Mutating a nanobody against an Aquitalea cupin

The target was a cupin domain-containing protein from Aquitalea: MTSITHFSKTVTPVEDRPRADRLLQGNPLRHTWTHYETTDQLLSCGVWACGTGAWRIQFADDKHEFFCVIEGLVRLHDEAGGVVEVGAGEAAVIPAGFVGVFEVVAPVKKYFVVCQMPDRSAA

The starting nanobody, numbered sequentially like the target, was: QVQLVETGGGLVQAGGSLRLSCATSGFTSGIPYAGWYRQAPGKERELVASILRETNYYYADSVKGRFTISRDNAKNTISLEMNSLKPDDTAVYYCNIVLISDLGKGNWGQGTQVTVSS

Modelled complex:
């Protein structure tokens, strides 16, 4: 039976830090609560928290992330030197293939949805 | 296309000073990121100091107050001034000057060895 997943359920978070070869500022501790994930792992959702810092990101060609900031402030730096800030109550999408920097300006907590969208030209 | 050359390493007594330099080739725009990293034998590479854009400086706790990162836009170089050196600072030091457009294509140089004797 398919049912609704509420994020109030207790989930043990995964703790990590950015990889040293991607780390640009700080050495923040990150927590990921994955509340929902499809069996094929094409969709995962949850809550993420992170202290201040910055690291390089490169999204796979089929990976998209929606997120909504609950508290704190992030900056996303793109290849052209552009900057997008996302603060509490705001949302953004990191699209597939994105290359840039994820910066946590103030300790952040966000809802996230990560989606892998394979090529629609099914062969 | 961007090449990184680290220089300035050497053997120094504890309490001494060294100044590392990192030169780049193939670009003339402002540098959005500059970082110094180090790797001791058997350890992971760690971030030592960095500048993100023009205002966000970072120093690892182990070097704060002793090391100073700076940039020279006229010479297109990034420097790490290291004072009050300790044996624990012994490592190969690497720079990373990443233009946003070159993320994911960045190369590490061969690094420069710093050896601090007691």
């Amino acid at each position: 039976m398919t049912s609704i997943t509420h994020f109030s359920k207790t989930v043990t978070p995964v703790e990590d830090r950015p990889r040293a070869d991607r780390l640009l500022q700080g050495n923040p501790l990150r927590h990921t609560w994955t509340h929902y994930e499809t069996t094929d792992q094409l969709l995962s959702c949850g809550v993420w928290a992170c202290g201040t810092g910055a690291w390089r990101i490169q999204f796979a060609d089929d990976k998209h992330e929606f997120f909504c900031v609950i508290e704190g402030l992030v900056r996303l730096h793109d290849e052209a030197g552009g900057v997008v800030e996302v603060g509490a109550g705001e949302a953004a999408v990191i699209p597939a293939g994105f290359v840039g920097v994820f910066e946590v300006v103030a300790p952040v907590k966000k809802y996230f949805v990560v989606c892998q969208m394979p090529d629609r030209s099914a062969a | 296309q961007v090449q990184l050359v680290e220089t300035g390493g050497g053997l120094v007594q504890a309490g001494g000073s060294l100044r590392l330099s990192c030169a780049t080739s193939g670009f003339t725009s402002g540098i959005p990121y500059a970082g110094w990293y180090r790797q001791a034998p058997g350890k992971e590479r760690e971030l030592v100091a960095s500048i993100l854009r023009e205002t966000n400086y970072y120093y690892a706790d182990s070097v704060k107050g002793r090391f100073t990162i700076s940039r020279d836009n006229a010479k297109n170089t990034i420097s790490l001034e290291m004072n009050s050196l300790k044996p624990d600072d012994t490592a190969v030091y690497y720079c990373n000057i990443v233009l946003i457009s070159d993320l994911g294509k960045g190369n590490w140089g061969q690094g420069t060895q710093v050896t601090v004797s007691s």

All structures and binding effects described here were predicted, and none was measured.

Round 1 assessed Y58→H/S101→P, and the binder was predicted to fall far below the starting design. Its Y58, in CDR2, had rested against target Q25 and G26, while S101, in CDR3, had made no lasting contact. The variant could not be placed reliably on the target, and either mutation could have been responsible.

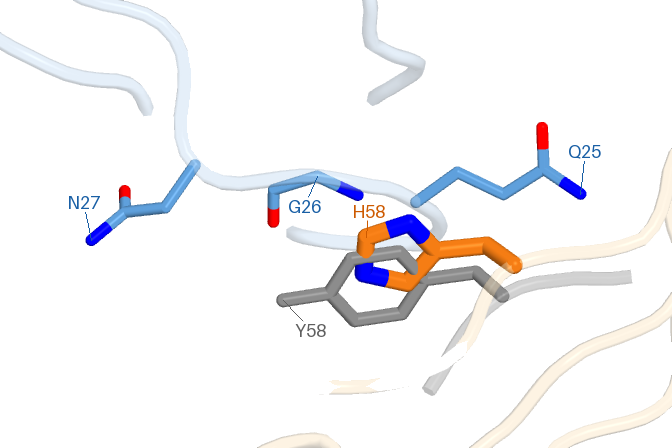
Y58→H near target Q25, G26 and N27, with the old side chain gray, the new one orange and target residues blue. The close-ups each come from a single predicted structure, whose polar contacts are dashed; some don't hold up in repeat predictions, and the text doesn't count them.

In round 2, the Y58→N variant was predicted to bind less tightly than the starting design. Asparagine still met target Q25 and hydrogen-bonded to the G26 backbone, and binder N56 gained a hydrogen bond to Q25. These bonds apparently did not make up for losing a broad aromatic face.

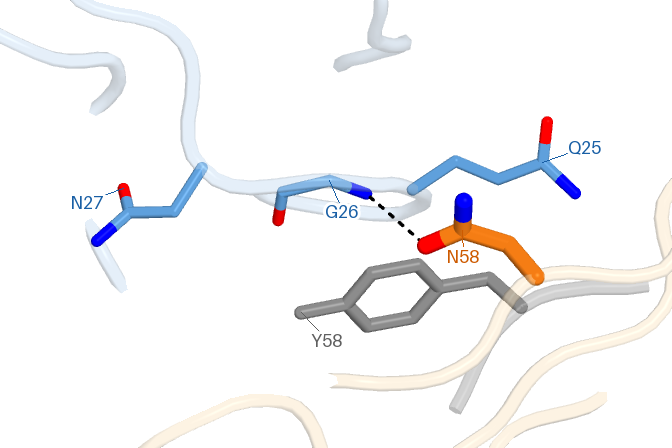
Y58→N beside target Q25, G26 and N27.

In round 3, L52→G/I100→W was expected to weaken the complex greatly. L52, in CDR2, had lain against target Q25, H77 and E103, and I100, in CDR3, against E79. One mutation removed a side chain and the other added bulk, but no dependable binding mode emerged to show which mattered.

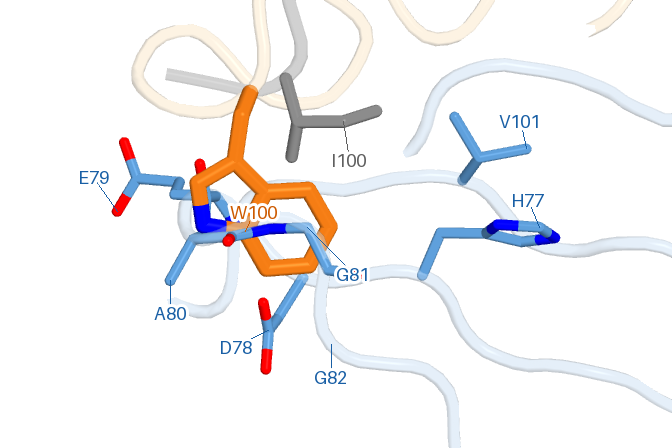
I100→W laid onto the earlier pose, near target H77, D78, E79 and V101.

The binder bearing L52→I, in round 4, did far worse than the starting design in the prediction. Isoleucine kept the contact with target Q25 but lost H77 and E103. It is about as large and hydrophobic as leucine but branches nearer the backbone, so shape probably mattered here.

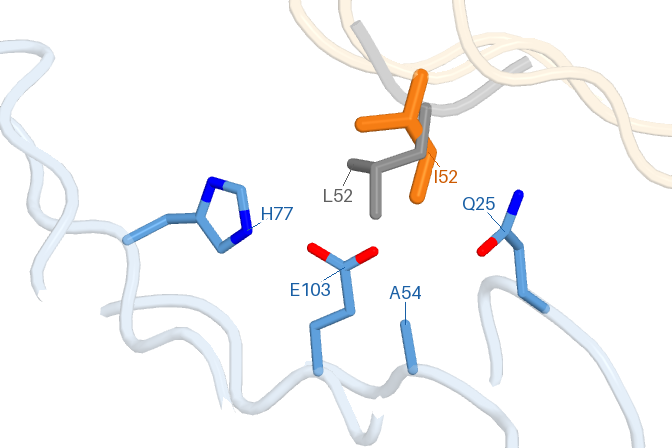
L52→I among target Q25, A54, H77 and E103.

Round 5 assessed P32→F, which was predicted to outperform the starting design. The CDR1 proline had made no consistent contact, whereas phenylalanine reached target H77 and V101, plausibly covering exposed strand surface with its ring. The pose shifted: binder N56 gained a hydrogen bond to Q25, V98 met R56, L47 left L24, and D102 approached the similarly charged E79. F32 was carried forward.

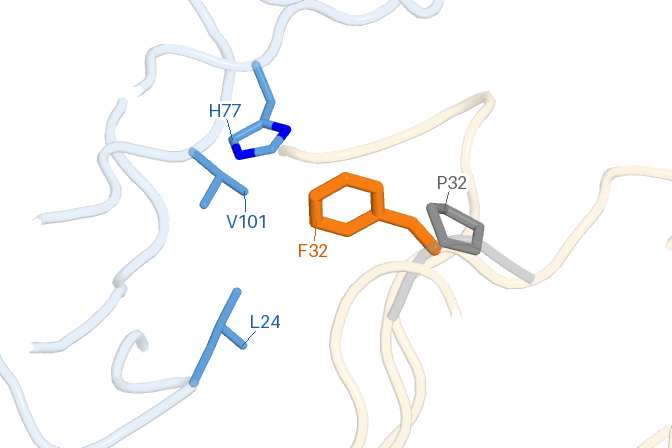
P32→F with target L24, H77 and V101.

In round 6, the R53→Q/S101→K variant was predicted to bind more tightly than the best design so far. In CDR2, R53 had hydrogen-bonded to target H77, which glutamine only grazed. K101, like the serine, just brushed E79, although its positive charge may have suited that acidic neighbour. Binder L103 gained contact with target V101, and the G104 backbone bonded to E79. Both mutations were kept, with their separate contributions unknown.

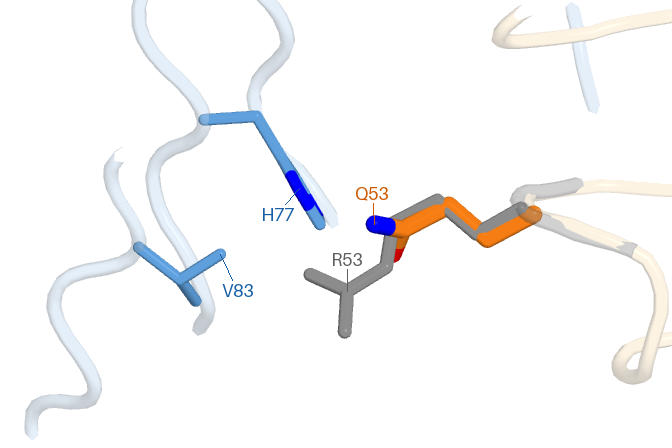
R53→Q near target H77 and V83.

In round 7, L52→Y/L103→P was expected to weaken the complex severely. L52 had contacted target Q25 and E103. L103, in CDR3, had nestled against H77, D78, E79, G100 and V101, with a backbone hydrogen bond to E79. Proline cannot donate such a bond and tyrosine might have crowded its site, but without a reliable pose both explanations remained guesses.

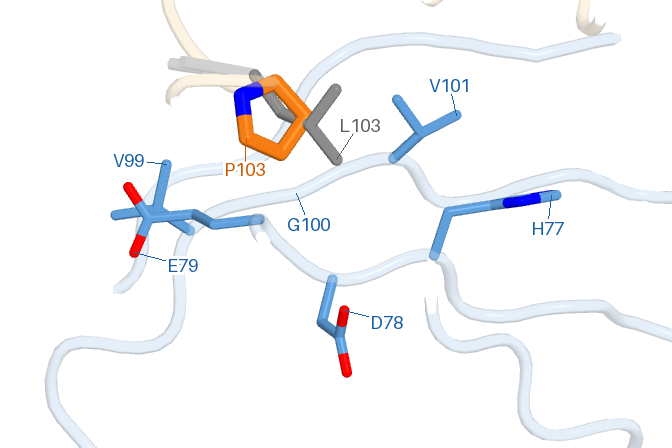
L103→P beside target H77, D78, E79, G100 and V101.

The binder bearing Q53→R/Y58→N, in round 8, was predicted to fall well short of the best design so far. The restored arginine only skimmed target H77, G81 and V83, and N58 kept Q25 but lost G26. Binder L47 also left L23, and the G104 bond to E79 disappeared. Round 2 made the missing tyrosine the likelier cause.

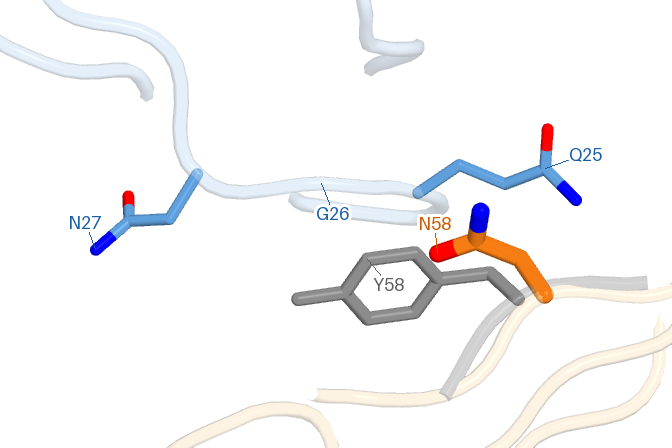
Y58→N next to target Q25, G26 and N27.

Round 9 assessed Q53→R/I100→V, which was predicted to perform like the best design so far and was not kept. Arginine regained its hydrogen bond to target H77, while the bond from binder G104 to E79 was lost, perhaps an even trade. I100 had only grazed D78 and E79, and valine still brushed E79.

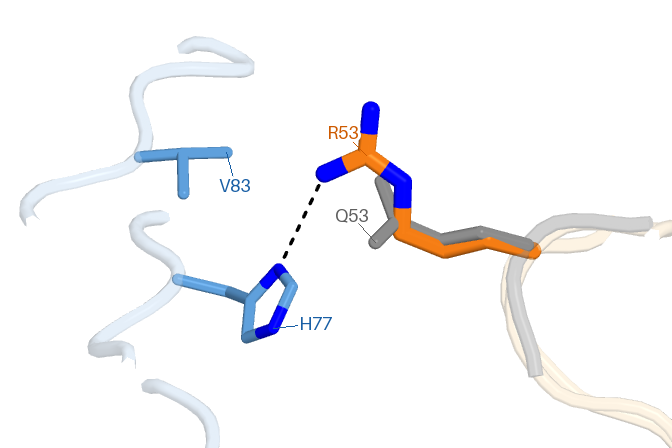
Q53→R near target H77 and V83.

In round 10, the S29→G/I100→V variant was predicted to bind about as tightly as the best design so far, which stayed in place. Neither serine nor glycine at this CDR1 position held a contact, and V100 remained at the fringe of target E79. Binder L103 lost V101 without evident cost.

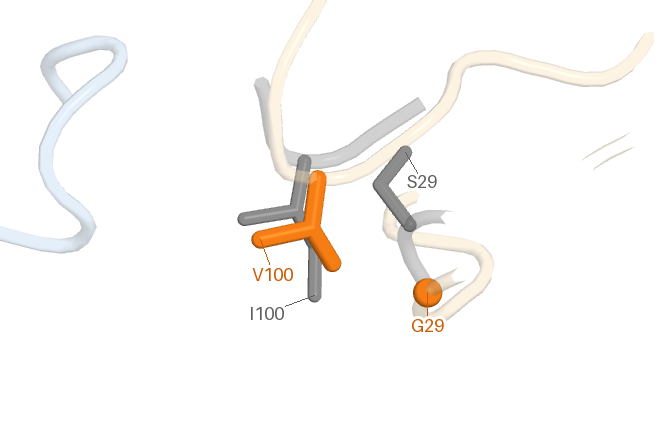
S29→G/I100→V, with no target residue close enough to be drawn.

In round 11, Y58→N alone was expected to weaken the complex relative to the best design so far. Asparagine only grazed target Q25 and G26, where the ring had lain, and binder L52 and N56 both lost their hold on E103. The tyrosine may therefore have helped seat the rest of CDR2.

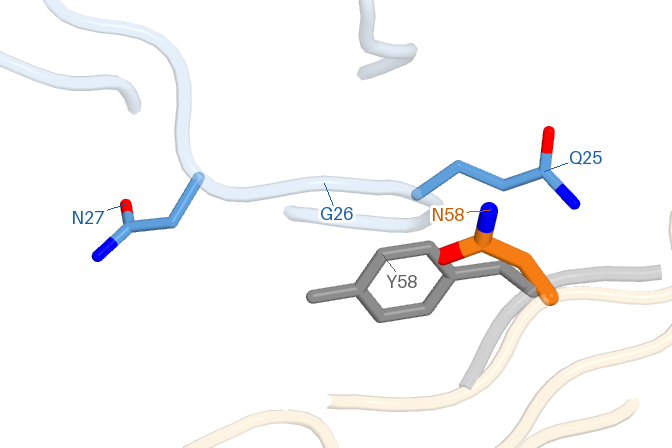
Y58→N alongside target Q25, G26 and N27.

The binder bearing Y58→L, in round 12, was predicted to do far worse than the best design so far. Leucine retained target Q25 but not G26. Binder L47 left L23, and hydrogen bonds from S50 to the L24 backbone and from N56 to E103 were lost. Hydrophobicity alone seemed insufficient, perhaps because a flat ring lies better against a glycine-containing loop.

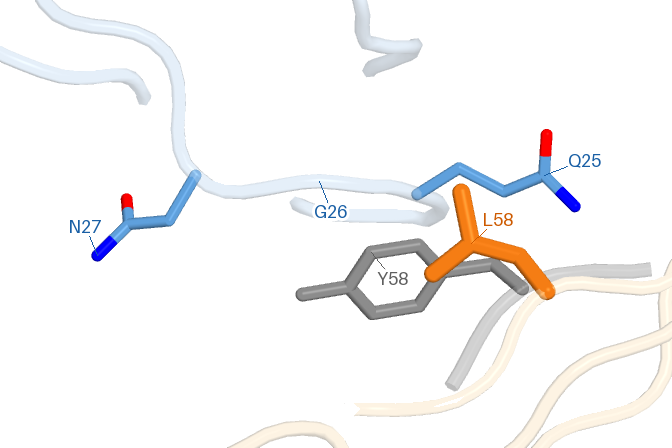
Y58→L beside target Q25, G26 and N27.

Round 13 assessed L52→N/I100→F, which was predicted to underperform the best design so far by a wide margin. Asparagine lost target E103 and hardly reached Q25, while phenylalanine only brushed E79. Binder Y33 switched its hydrogen bond from the L24 backbone to Q25, and L47 regained L24, but S50 and N56 lost bonds to Q25. Round 4 cast suspicion on position 52, although this pair could not isolate it.

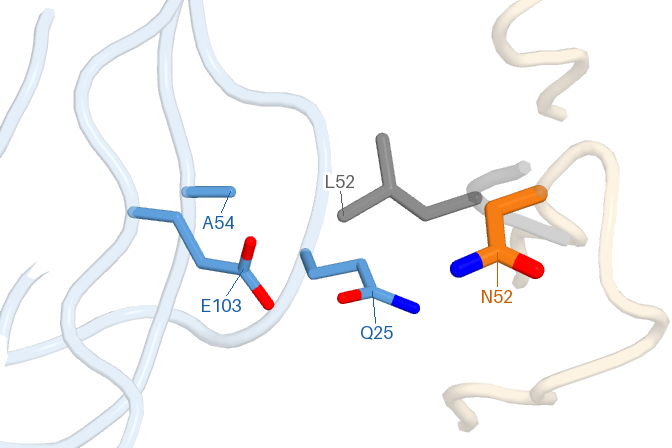
L52→N near target Q25, A54 and E103.

In round 14, the Y33→A/I100→V variant was predicted to bind more tightly than the best design so far. In CDR1, Y33 had touched target L24 and hydrogen-bonded to its backbone. Alanine kept the contact without the bond, and neighbouring F32 now reached L24 too, although binder N56 lost its bond to E103. V100 again only grazed E79. Removing the tyrosine may have let CDR1 settle around L24, but neither mutation was tested alone. Both were carried forward.

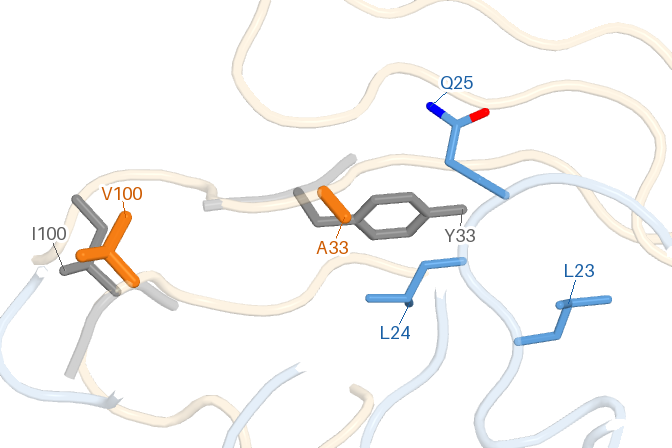
Y33→A/I100→V, with target L23, L24 and Q25.

In round 15, F32→I/L52→Q was expected to weaken the complex greatly. F32 had covered target L24, H77 and V101, and L52 had met L24, Q25 and E103. The binder adopted a different pose, with I32 against Q25 and Q52 touching L23 and bonding to the A20 and L23 backbones. These polar contacts seemingly could not replace the lost nonpolar fit.

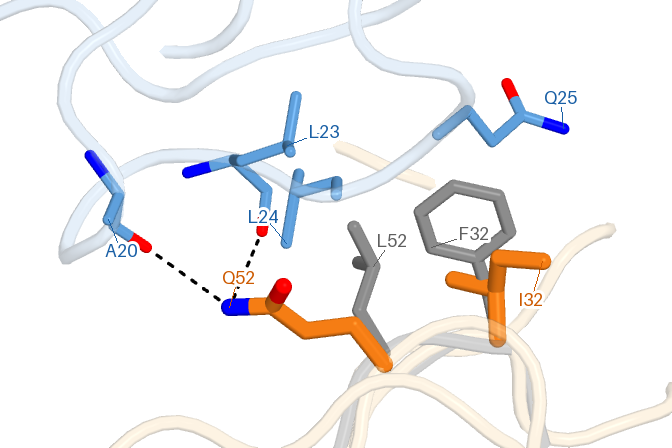
F32→I/L52→Q near target A20, L23, L24 and Q25, with the old binder laid onto the new pose.

The binder bearing K101→R, in round 16, was predicted to perform like the best design so far. Both side chains are long and positive, and both only skimmed target E79, which probably explains the tie. Lysine was retained.

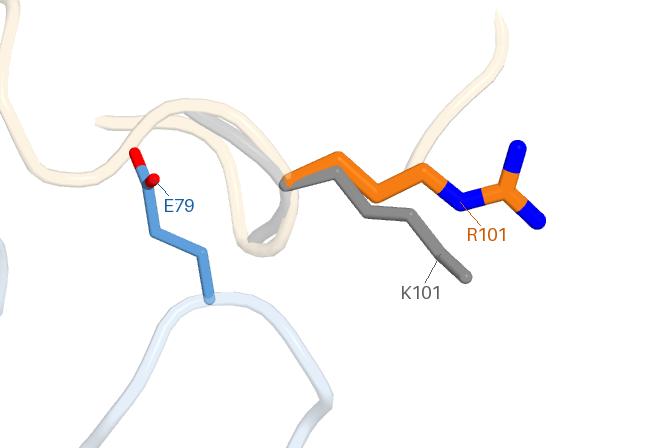
K101→R near target E79.

The best design overall came from round 14 and carried P32→F/Y33→A/R53→Q/I100→V/S101→K. It was predicted to bind far better than the start, with a confidently modelled interface.

Its sequence was: QVQLVETGGGLVQAGGSLRLSCATSGFTSGIFAAGWYRQAPGKERELVASILQETNYYYADSVKGRFTISRDNAKNTISLEMNSLKPDDTAVYYCNIVLVKDLGKGNWGQGTQVTVSS

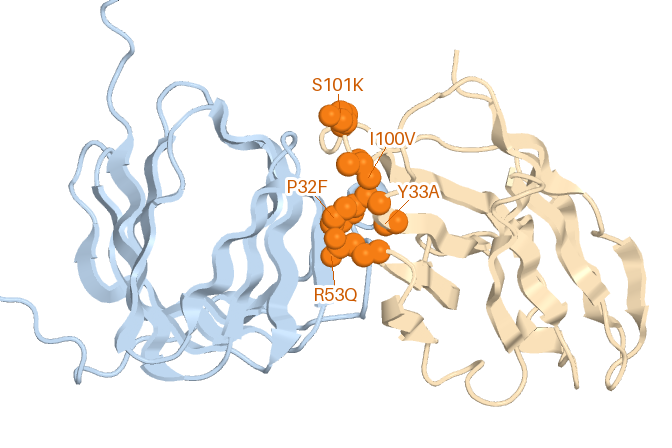
The final complex, with the target pale blue, the binder pale orange and the mutated side chains as orange spheres.

The predictions favored a binder that gripped the target's L23–G26 loop while covering the strand surface at H77 and V101. That meant an aromatic ring at binder position 32, leucine at 52 and tyrosine at 58, with a small residue at 33 in the best combination. Binder Y37, S50 and N56 supplied hydrogen bonds to the loop, and L47 added nonpolar contact. In CDR3, L103 lay across target H77–E79, G100 and V101, while its backbone and that of G104 bonded to E79. Positions 29, 53, 100 and 101 appeared to tolerate modest changes, and the best design had a positive side chain at 101, near E79.

The predictions disfavored replacing L52, even with isoleucine, or exchanging the ring of Y58 for a smaller polar or aliphatic side chain. Proline in CDR3 also looked risky, though it was only tried alongside other mutations. Throughout, a close fit appeared to count for more than an extra hydrogen bond.